User: What surface of this alphaproteobacterial cupin does the nanobody cover?

Target: MTMPTVSLFEQAAELAHAVLADWGAVPEPLGDEISHTSGRILTGGGGQFPESGYWRCTPGSWRCEIARAEFCQFLEGECTYTSDDGEIIEIRGGDTAWFPEGWKGRCDVRRTMGKTYVIL

Starting nanobody: QVQLVESGGGLVQAGGSLRLSCAASRSISNIYIMGWYRQAPGKQRELVADISIGGSTNYADSVKGRFTIARDNAKNTAYLQMNSLKPEDTAVYYCNAELGGNHNTLLWGQGTQVTVSS

Predicted starting complex, target first:
């Protein structure tokens, strides 16, 4: 049997400057400025969980209902998450967040976001 | 901007059949799971069936053997074949999709009415 291998993002913050795969516009935009996403998979993906990677999101507002619990380490950007119940979470580079499955709300991105994440 | 569009609902007599379809309004990659939930008046929305991108299926006990879910990944479309319908199957049926590529979000259709008369 071969040993499993390690997947690595060297200098993950430098992915802010990298060419990333186009993951498309957010599916539920809420205004005229439409956030676009891009990223790079570290593990999983294509329906295989846990999925981890790097995600970039440009300014705009969008609605979401979180499908799976997600750990986020934000490295850059500025945004506000507002839940349907009115909870307001300000996010900046350096912040860490855990989004539980079933969270519903909106995100307002003011400066391009970059994060590493794990979706369970 | 991405919408799930259901079709195929309607009125049918008990014992009859209907086939629901749900398509994404534009091409999107990595729809990991597509499925149907239903909600009858005064009840909570409940899972009917879902199917993963790899073809694995789940069914509610109340529909096993009567309903069959399938998907066409090239068309981003899911189908629910509903046979041997009962009045208890009367509900609004909602398509949903779990997206990947770090959208990590559920999308829901507008719903389609299925009414089974005795």
């Amino acid at each position: 049997m071969t040993m499993p291998t390690v997947s690595l993002f060297e200098q993950a913050a430098e992915l802010a400057h990298a060419v990333l795969a186009d993951w498309g516009a957010v599916p539920e935009p809420l205004g005229d400025e439409i956030s676009h996403t891009s990223g790079r998979i570290l593990t999983g993906g294509g329906g295989q969980f846990p999925e981890s990677g790097y995600w970039r999101c440009t300014p705009g507002s969008w609605r979401c209902e979180i499908a799976r619990a997600e750990f986020c380490q934000f490295l850059e950007g500025e945004c506000t998450y507002t839940s349907d119940d009115g909870e307001i979470i300000e996010i900046r580079g350096g912040d860490t967040a855990w989004f539980p499955e079933g969270w519903k709300g909106r995100c307002d991105v003011r400066r391009t976001m970059g994060k590493t994440y794990v979706i369970l | 901007q991405v919408q799930l569009v259901e079709s195929g609902g309607g009125l049918v007599q008990a014992g009859g059949s209907l086939r629901l379809s749900c398509a994404a309004s534009r091409s999107i990659s990595n729809i990991y799971i597509m499925g149907w939930y239903r909600q009858a008046p005064g009840k909570q929305r409940e899972l009917v069936a879902d199917i993963s991108i790899g073809g694995s299926t789940n069914y509610a006990d109340s529909v096993k053997g009567r309903f069959t879910i399938a998907r066409d990944n090239a068309k981003n479309t899911a189908y629910l074949q509903m046979n041997s319908l009962k009045p208890e199957d009367t509900a609004v049926y909602y398509c949903n999709a779990e997206l990947g590529g770090n959208h990590n979000t559920l999308l829901w259709g507008q719903g389609t009415q299925v009414t089974v008369s005795s």

Expert: It covers a patch of strands and the loops around them. CDR3 lies across target W23, P27, W55 and the stretch from E65 to E70, while CDR1 meets the loop at target G46 to F49. Numbering is sequential along each chain, with no antibody scheme. All structures here are modeled, and their implications for binding are estimates untested by experiment.

User: With that nanobody as the baseline, what do R26F and I33L do?

Expert: The pair is predicted to bind far worse. In CDR1, R26 only grazes target A25 and V26, and I33 grazes target R68. The variant has no reliable pose, and such light contacts don't explain the loss.

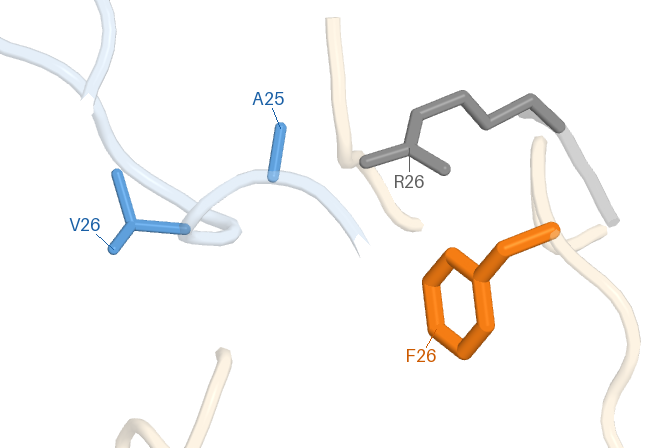
R26F near target A25 and V26, overlaid on the earlier pose, with the old side chain gray, the new one orange and target residues blue. Throughout, dashed lines are the polar contacts of just the one model drawn; the discussion ignores those that don't recur across predictions.

User: How about N102Q and L106Y in CDR3?

Expert: They underperform badly in silico. N102 rests against target W23 and makes a backbone hydrogen bond to W55. L106 lies against target E65 and A67, pairing backbones with E65. Either larger side chain might disturb this fit, but no dependable pose emerges.

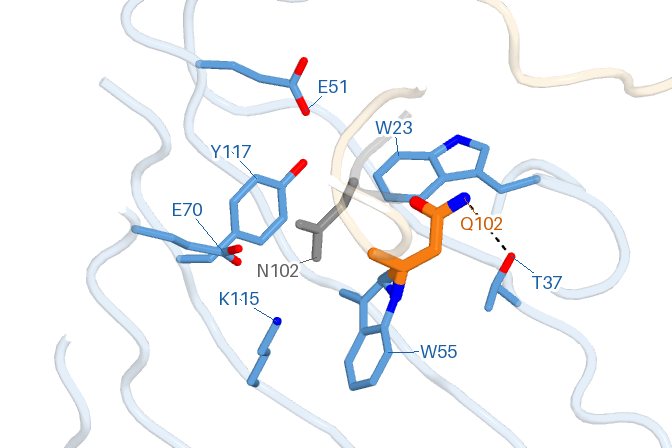
N102Q among target W23, E51, W55 and K115.

User: And N30G with L106D?

Expert: This step is predicted to weaken binding greatly, leaving the pose uncertain. N30 in CDR1 has no lasting target contact to lose. Aspartate at 106 may be repelled by target E65, though the glycine could also loosen CDR1.

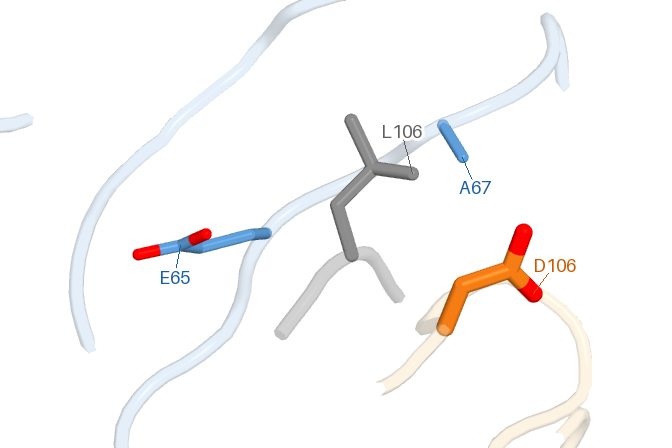
L106D beside target E65 and A67.

User: What happens with Y32L and L99I?

Expert: The variant outperforms in silico and becomes the baseline. In CDR1, L32 stays against target G46 and G47, giving up the tyrosine's contact with F49 and hydrogen bonds to G46 and E51. In CDR3, I99 only brushes target P27, where leucine sat snugly.

Those losses don't explain a gain, but binder H103 also moves from target P27 into a pocket of W62, I66, Y81 and F99, hydrogen bonding to E70 and Y81. That shift may be the benefit, though neither change can claim it alone.

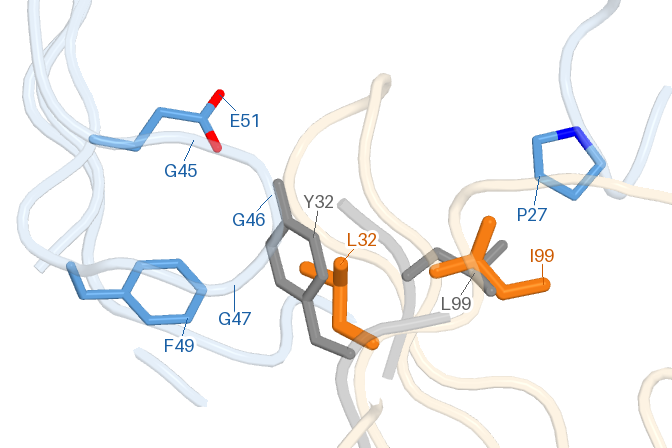
Y32L and L99I with target P27, G46, G47, F49 and E51.

User: What about G101D and L106R?

Expert: Predicted binding is much worse. G101 had a backbone hydrogen bond to target W55, and L106 paired backbones with target E65. With no trustworthy pose for the variant, the cause is unclear.

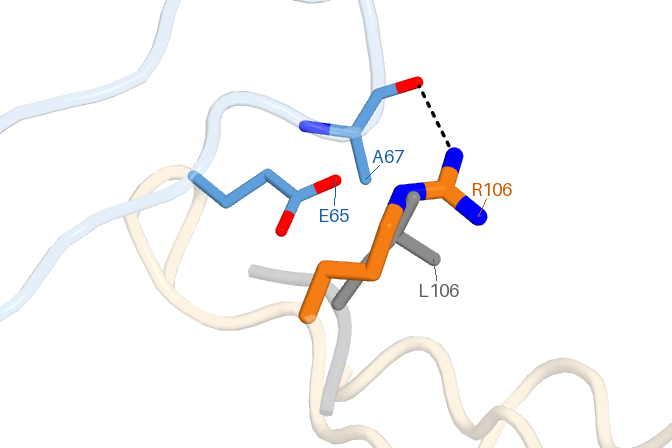
L106R next to target E65 and A67.

User: How do R26K and H103R fare?

Expert: They underperform by a wide margin in silico, and the pose is unresolved. R26K keeps the charge at a marginal contact. H103R replaces the ring in the target's aromatic pocket with a long, charged chain, making it the likelier culprit.

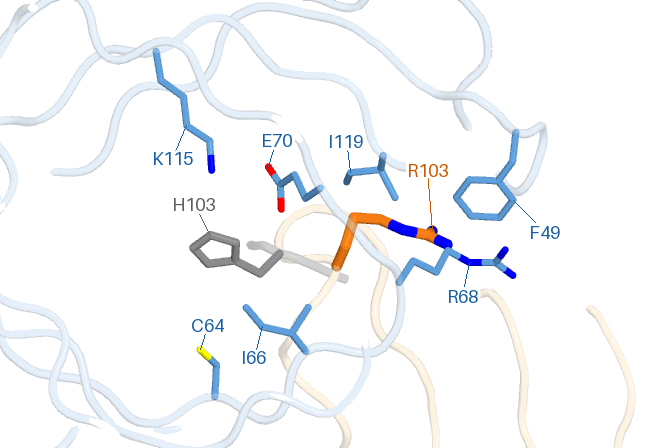
H103R overlaid on the earlier pose, near target I66, R68, E70 and K115.

User: What comes of G101D with N102G?

Expert: This pair is predicted to bind better, and both changes join the baseline. D101 keeps the backbone bond to target W55 and adds contact with P27. G102 trades asparagine's contact with target W62 for a backbone hydrogen bond to K115.

Binder H103 now also lies against target W55 and E70 and hydrogen bonds to K115, although some contacts elsewhere go, including binder T105's bond to target E65. Glycine's flexibility may help the loop settle into the pocket.

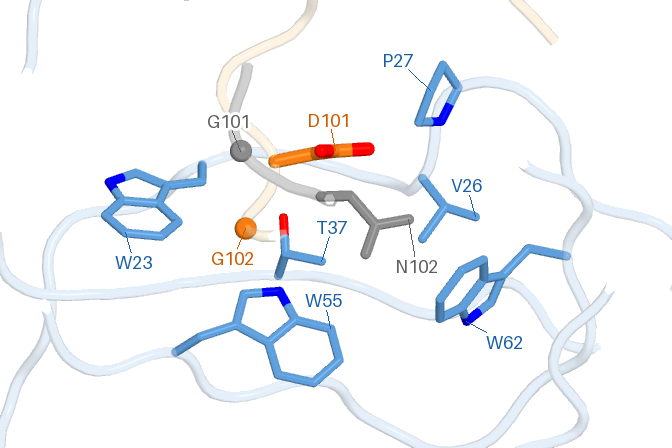
N102G and G101D among target W23, P27, W55 and W62.

User: And H103S with N104D?

Expert: Together they are predicted to weaken binding sharply, with no credible pose. Serine removes the ring from the pocket. Aspartate adds charge where N104 touched the target's hydrophobic F49 and I119 and paired backbones with A67. Either could be responsible.

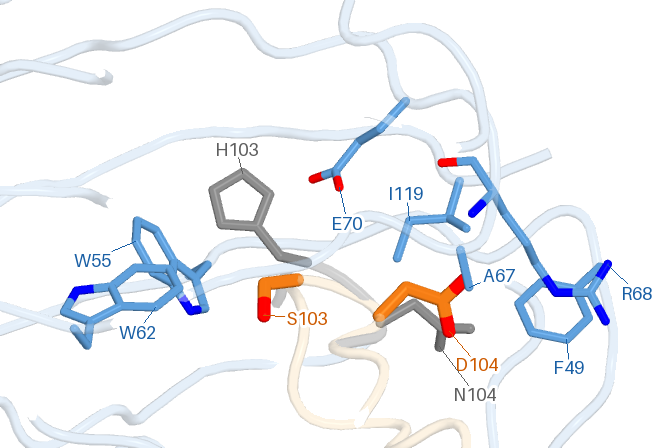
H103S and N104D with target F49, W55, W62, A67, E70 and I119.

User: What does H103S do alone?

Expert: It underperforms heavily in silico, so it can cause a large loss without N104D. Serine only skims the pocket and loses histidine's hydrogen bonds to target E70, Y81 and K115. It seems too short to fill the space.

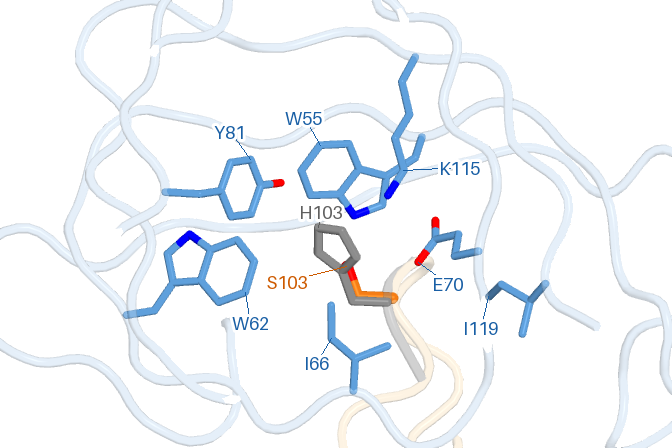
H103S amid target W55, W62, I66, E70, Y81 and K115.

User: And H103F?

Expert: Phenylalanine is predicted to bind far worse. It touches target W55, W62 and C64, but no longer I66, E70, Y81 or F99. Its ring cannot form histidine's hydrogen bonds, which suggests the pocket needs polar atoms as well as bulk.

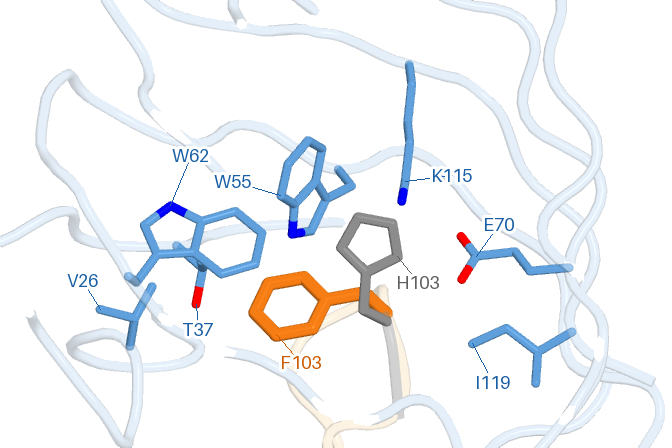
H103F near target W55, W62, E70 and K115.

User: What about G100L with D101E?

Expert: The variant falls far below the baseline in silico. G100 merely grazed target W23, whereas leucine meets V26, P27, T37 and W62. E101 keeps the bond to target W55 and adds one to G46, but approaches the negatively charged E51. Repulsion, or distortion of the loop by leucine, may outweigh the added contacts.

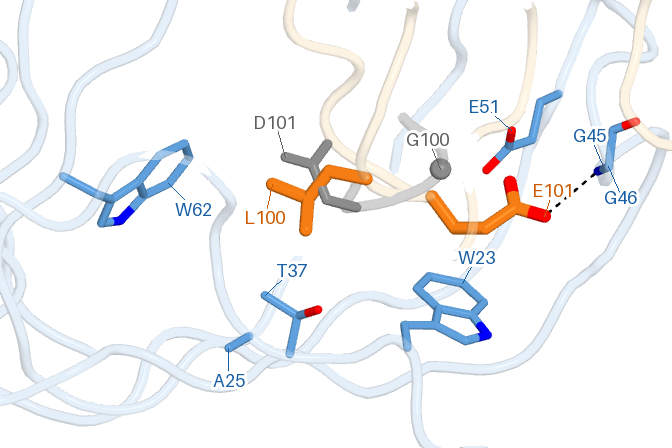
D101E and G100L with target W23, T37, G46, E51 and W62.

User: How does L32F compare?

Expert: Predicted binding is about the same, so leucine stays. The ring spreads across target G45, G46 and G47, where leucine touched only G46. Meanwhile, binder D101 loses contact with target P27, and binder H103 with target W55. The gains and losses may cancel.

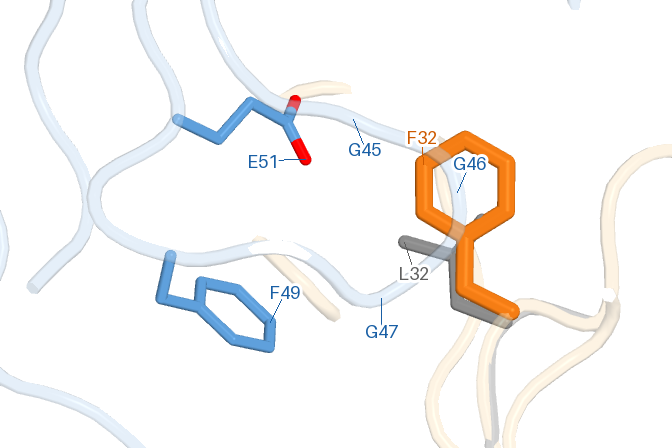
L32F beside target G45, G46 and G47.

User: What if L32Y and D101G restore the starting residues?

Expert: That step is predicted to weaken binding substantially. Y32 touches target G46 and G47 without regaining its original hydrogen bonds. G101 keeps the backbone bond to target W55 but loses P27. Since phenylalanine is tolerated at 32, the tyrosine hydroxyl or the missing aspartate seems a likelier cause than ring size.

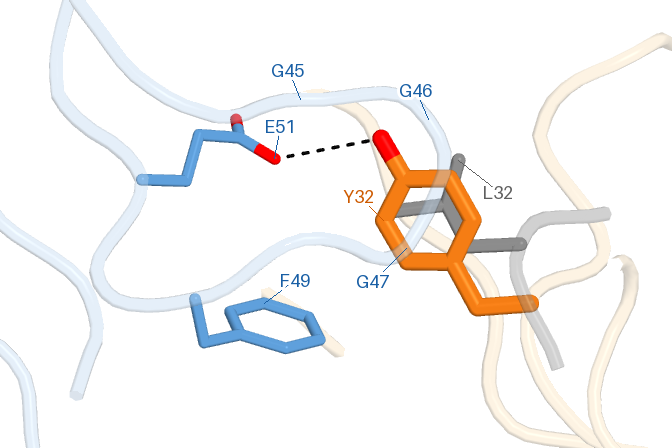
L32Y near target G46, G47, F49 and E51.

User: And N30D with D101T?

Expert: These underperform severely in silico. In this baseline, N30 hydrogen bonds to the backbone of target W23, and aspartate loses that link. T101 touches target W23 but gives up P27 and the backbone bond to W55. Either loss could matter.

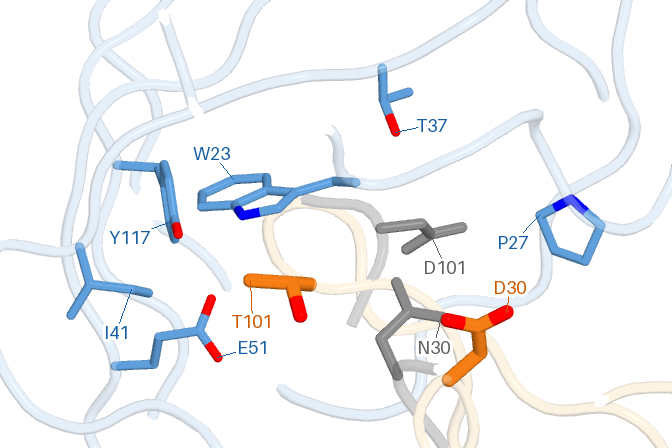
D101T and N30D with target W23, P27, T37 and E51.

User: What does L106V do?

Expert: It is predicted to bind worse. The nanobody adopts a different pose, with V106 against target G47 and F49, away from E65 and A67. Valine branches close to the backbone and may fit poorly where leucine paired with target E65.

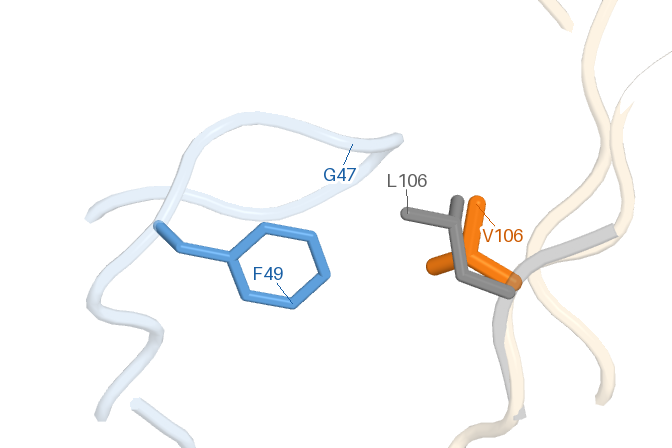
L106V near target G47 and F49, with the old binder overlaid on the new pose.

User: How does H103Y fare?

Expert: Tyrosine underperforms markedly in silico. It occupies the pocket and keeps hydrogen bonds to target Y81 and K115, but loses the one to E70. Binder Q1, V2 and N30 also lose contacts, so the larger ring may push the nanobody out of position.

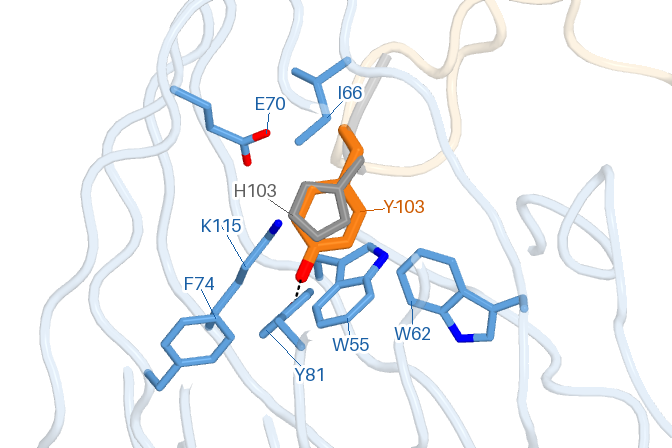
H103Y among target W55, W62, E70, Y81 and K115.

User: What about L106R alone?

Expert: It is predicted to strengthen binding and enters the baseline. Arginine preserves the backbone pairing with target E65 and the contacts with E65 and A67, then adds a salt bridge to E65, plausibly the source of the gain. Binder Q3 and S29 gain hydrogen bonds to target P27 and W23, respectively, while Q1 and V2 lose contacts.

The earlier G101D and L106R variant differs from this one only in having asparagine at 102, so glycine there appears crucial to the combination.

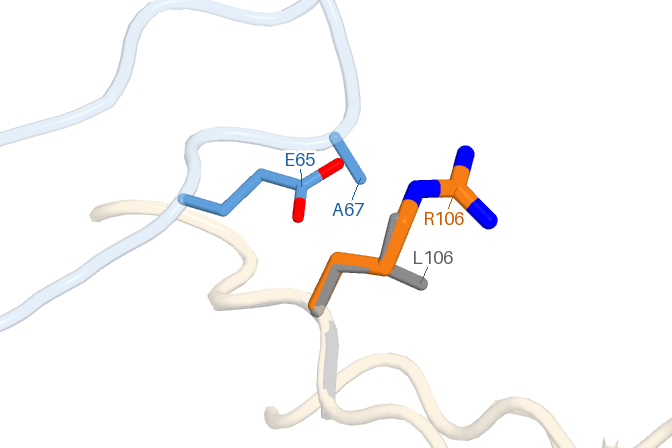
L106R alongside target E65 and A67.

User: And G100S with R106Y?

Expert: Predicted binding becomes far worse. S100 makes no persistent target contact. Y106 still touches target A67 but loses the salt bridge and backbone pairing with E65. That is the likelier cause, although serine may also restrict the loop.

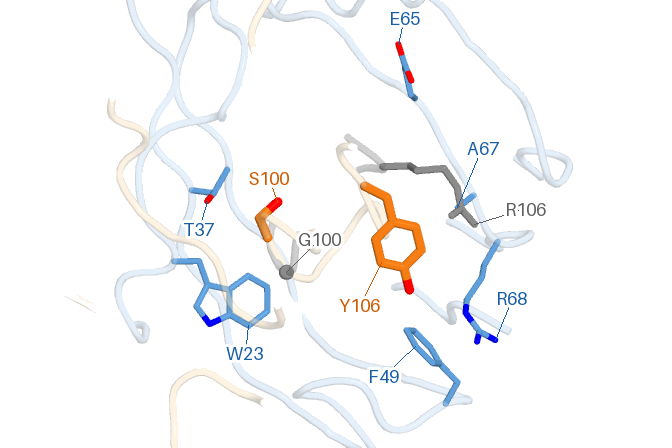
R106Y and G100S with target W23, E65, A67 and R68.

User: What do S52E and L107V do?

Expert: The pair underperforms in silico. In CDR2, S52 only brushed target G46 to Q48, and glutamate gains a hydrogen bond to Q48. In CDR3, valine just grazes target P27, where leucine covered P27 and E28. The lost coverage may outweigh the new bond, but the changes aren't tested separately.

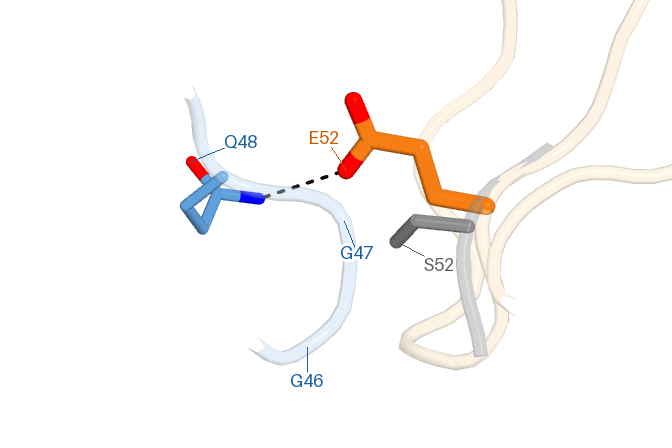
S52E beside target G46, G47 and Q48.

User: Which design is best overall?

Expert: The one carrying Y32L, L99I, G101D, N102G and L106R. It is predicted to bind far better than the starting nanobody, with a confidently modeled interface.

Final nanobody: QVQLVESGGGLVQAGGSLRLSCAASRSISNILIMGWYRQAPGKQRELVADISIGGSTNYADSVKGRFTIARDNAKNTAYLQMNSLKPEDTAVYYCNAEIGDGHNTRLWGQGTQVTVSS

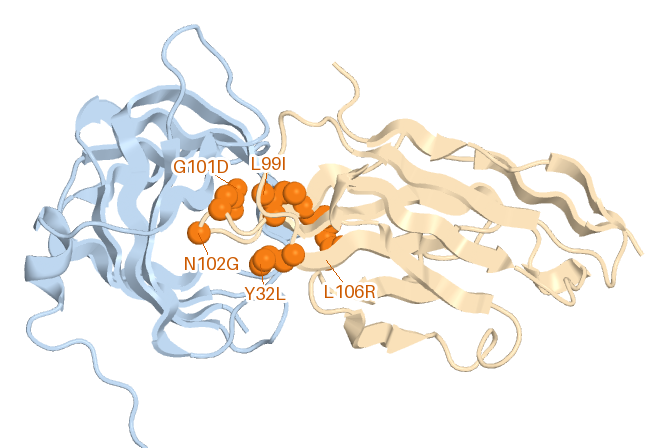
The final complex, with the target pale blue, the binder pale orange and side chains that differ from the start as orange spheres.

User: What does this target want from a binder?

Expert: The predictions favor an interface carried by CDR3. Binder 103 needs a compact, polar ring: histidine fits among target W55, W62, I66 and F99 while hydrogen bonding to E70, Y81 and K115. Before it, glycine at 100, aspartate at 101 and glycine at 102 are favored, with the backbone bonding to target W55 and K115.

At binder 106, arginine is preferred in that setting, combining backbone pairing with a salt bridge to target E65. Binder N104 pairs with target A67, E98 forms a salt bridge with target R68, and L107 covers target P27 and E28, though their individual contributions aren't isolated. At binder 32, leucine or phenylalanine suits the target's glycine-rich loop.

The predictions argue against serine, phenylalanine or tyrosine at 103, and valine at 106. From paired changes, they also caution against arginine at 103, aspartate or tyrosine at 106, bulk at 100, and an acidic side chain reaching toward target E51. Extra contacts alone are not enough, and the favored designs keep H103 seated and the CDR3 backbone bonded to the target.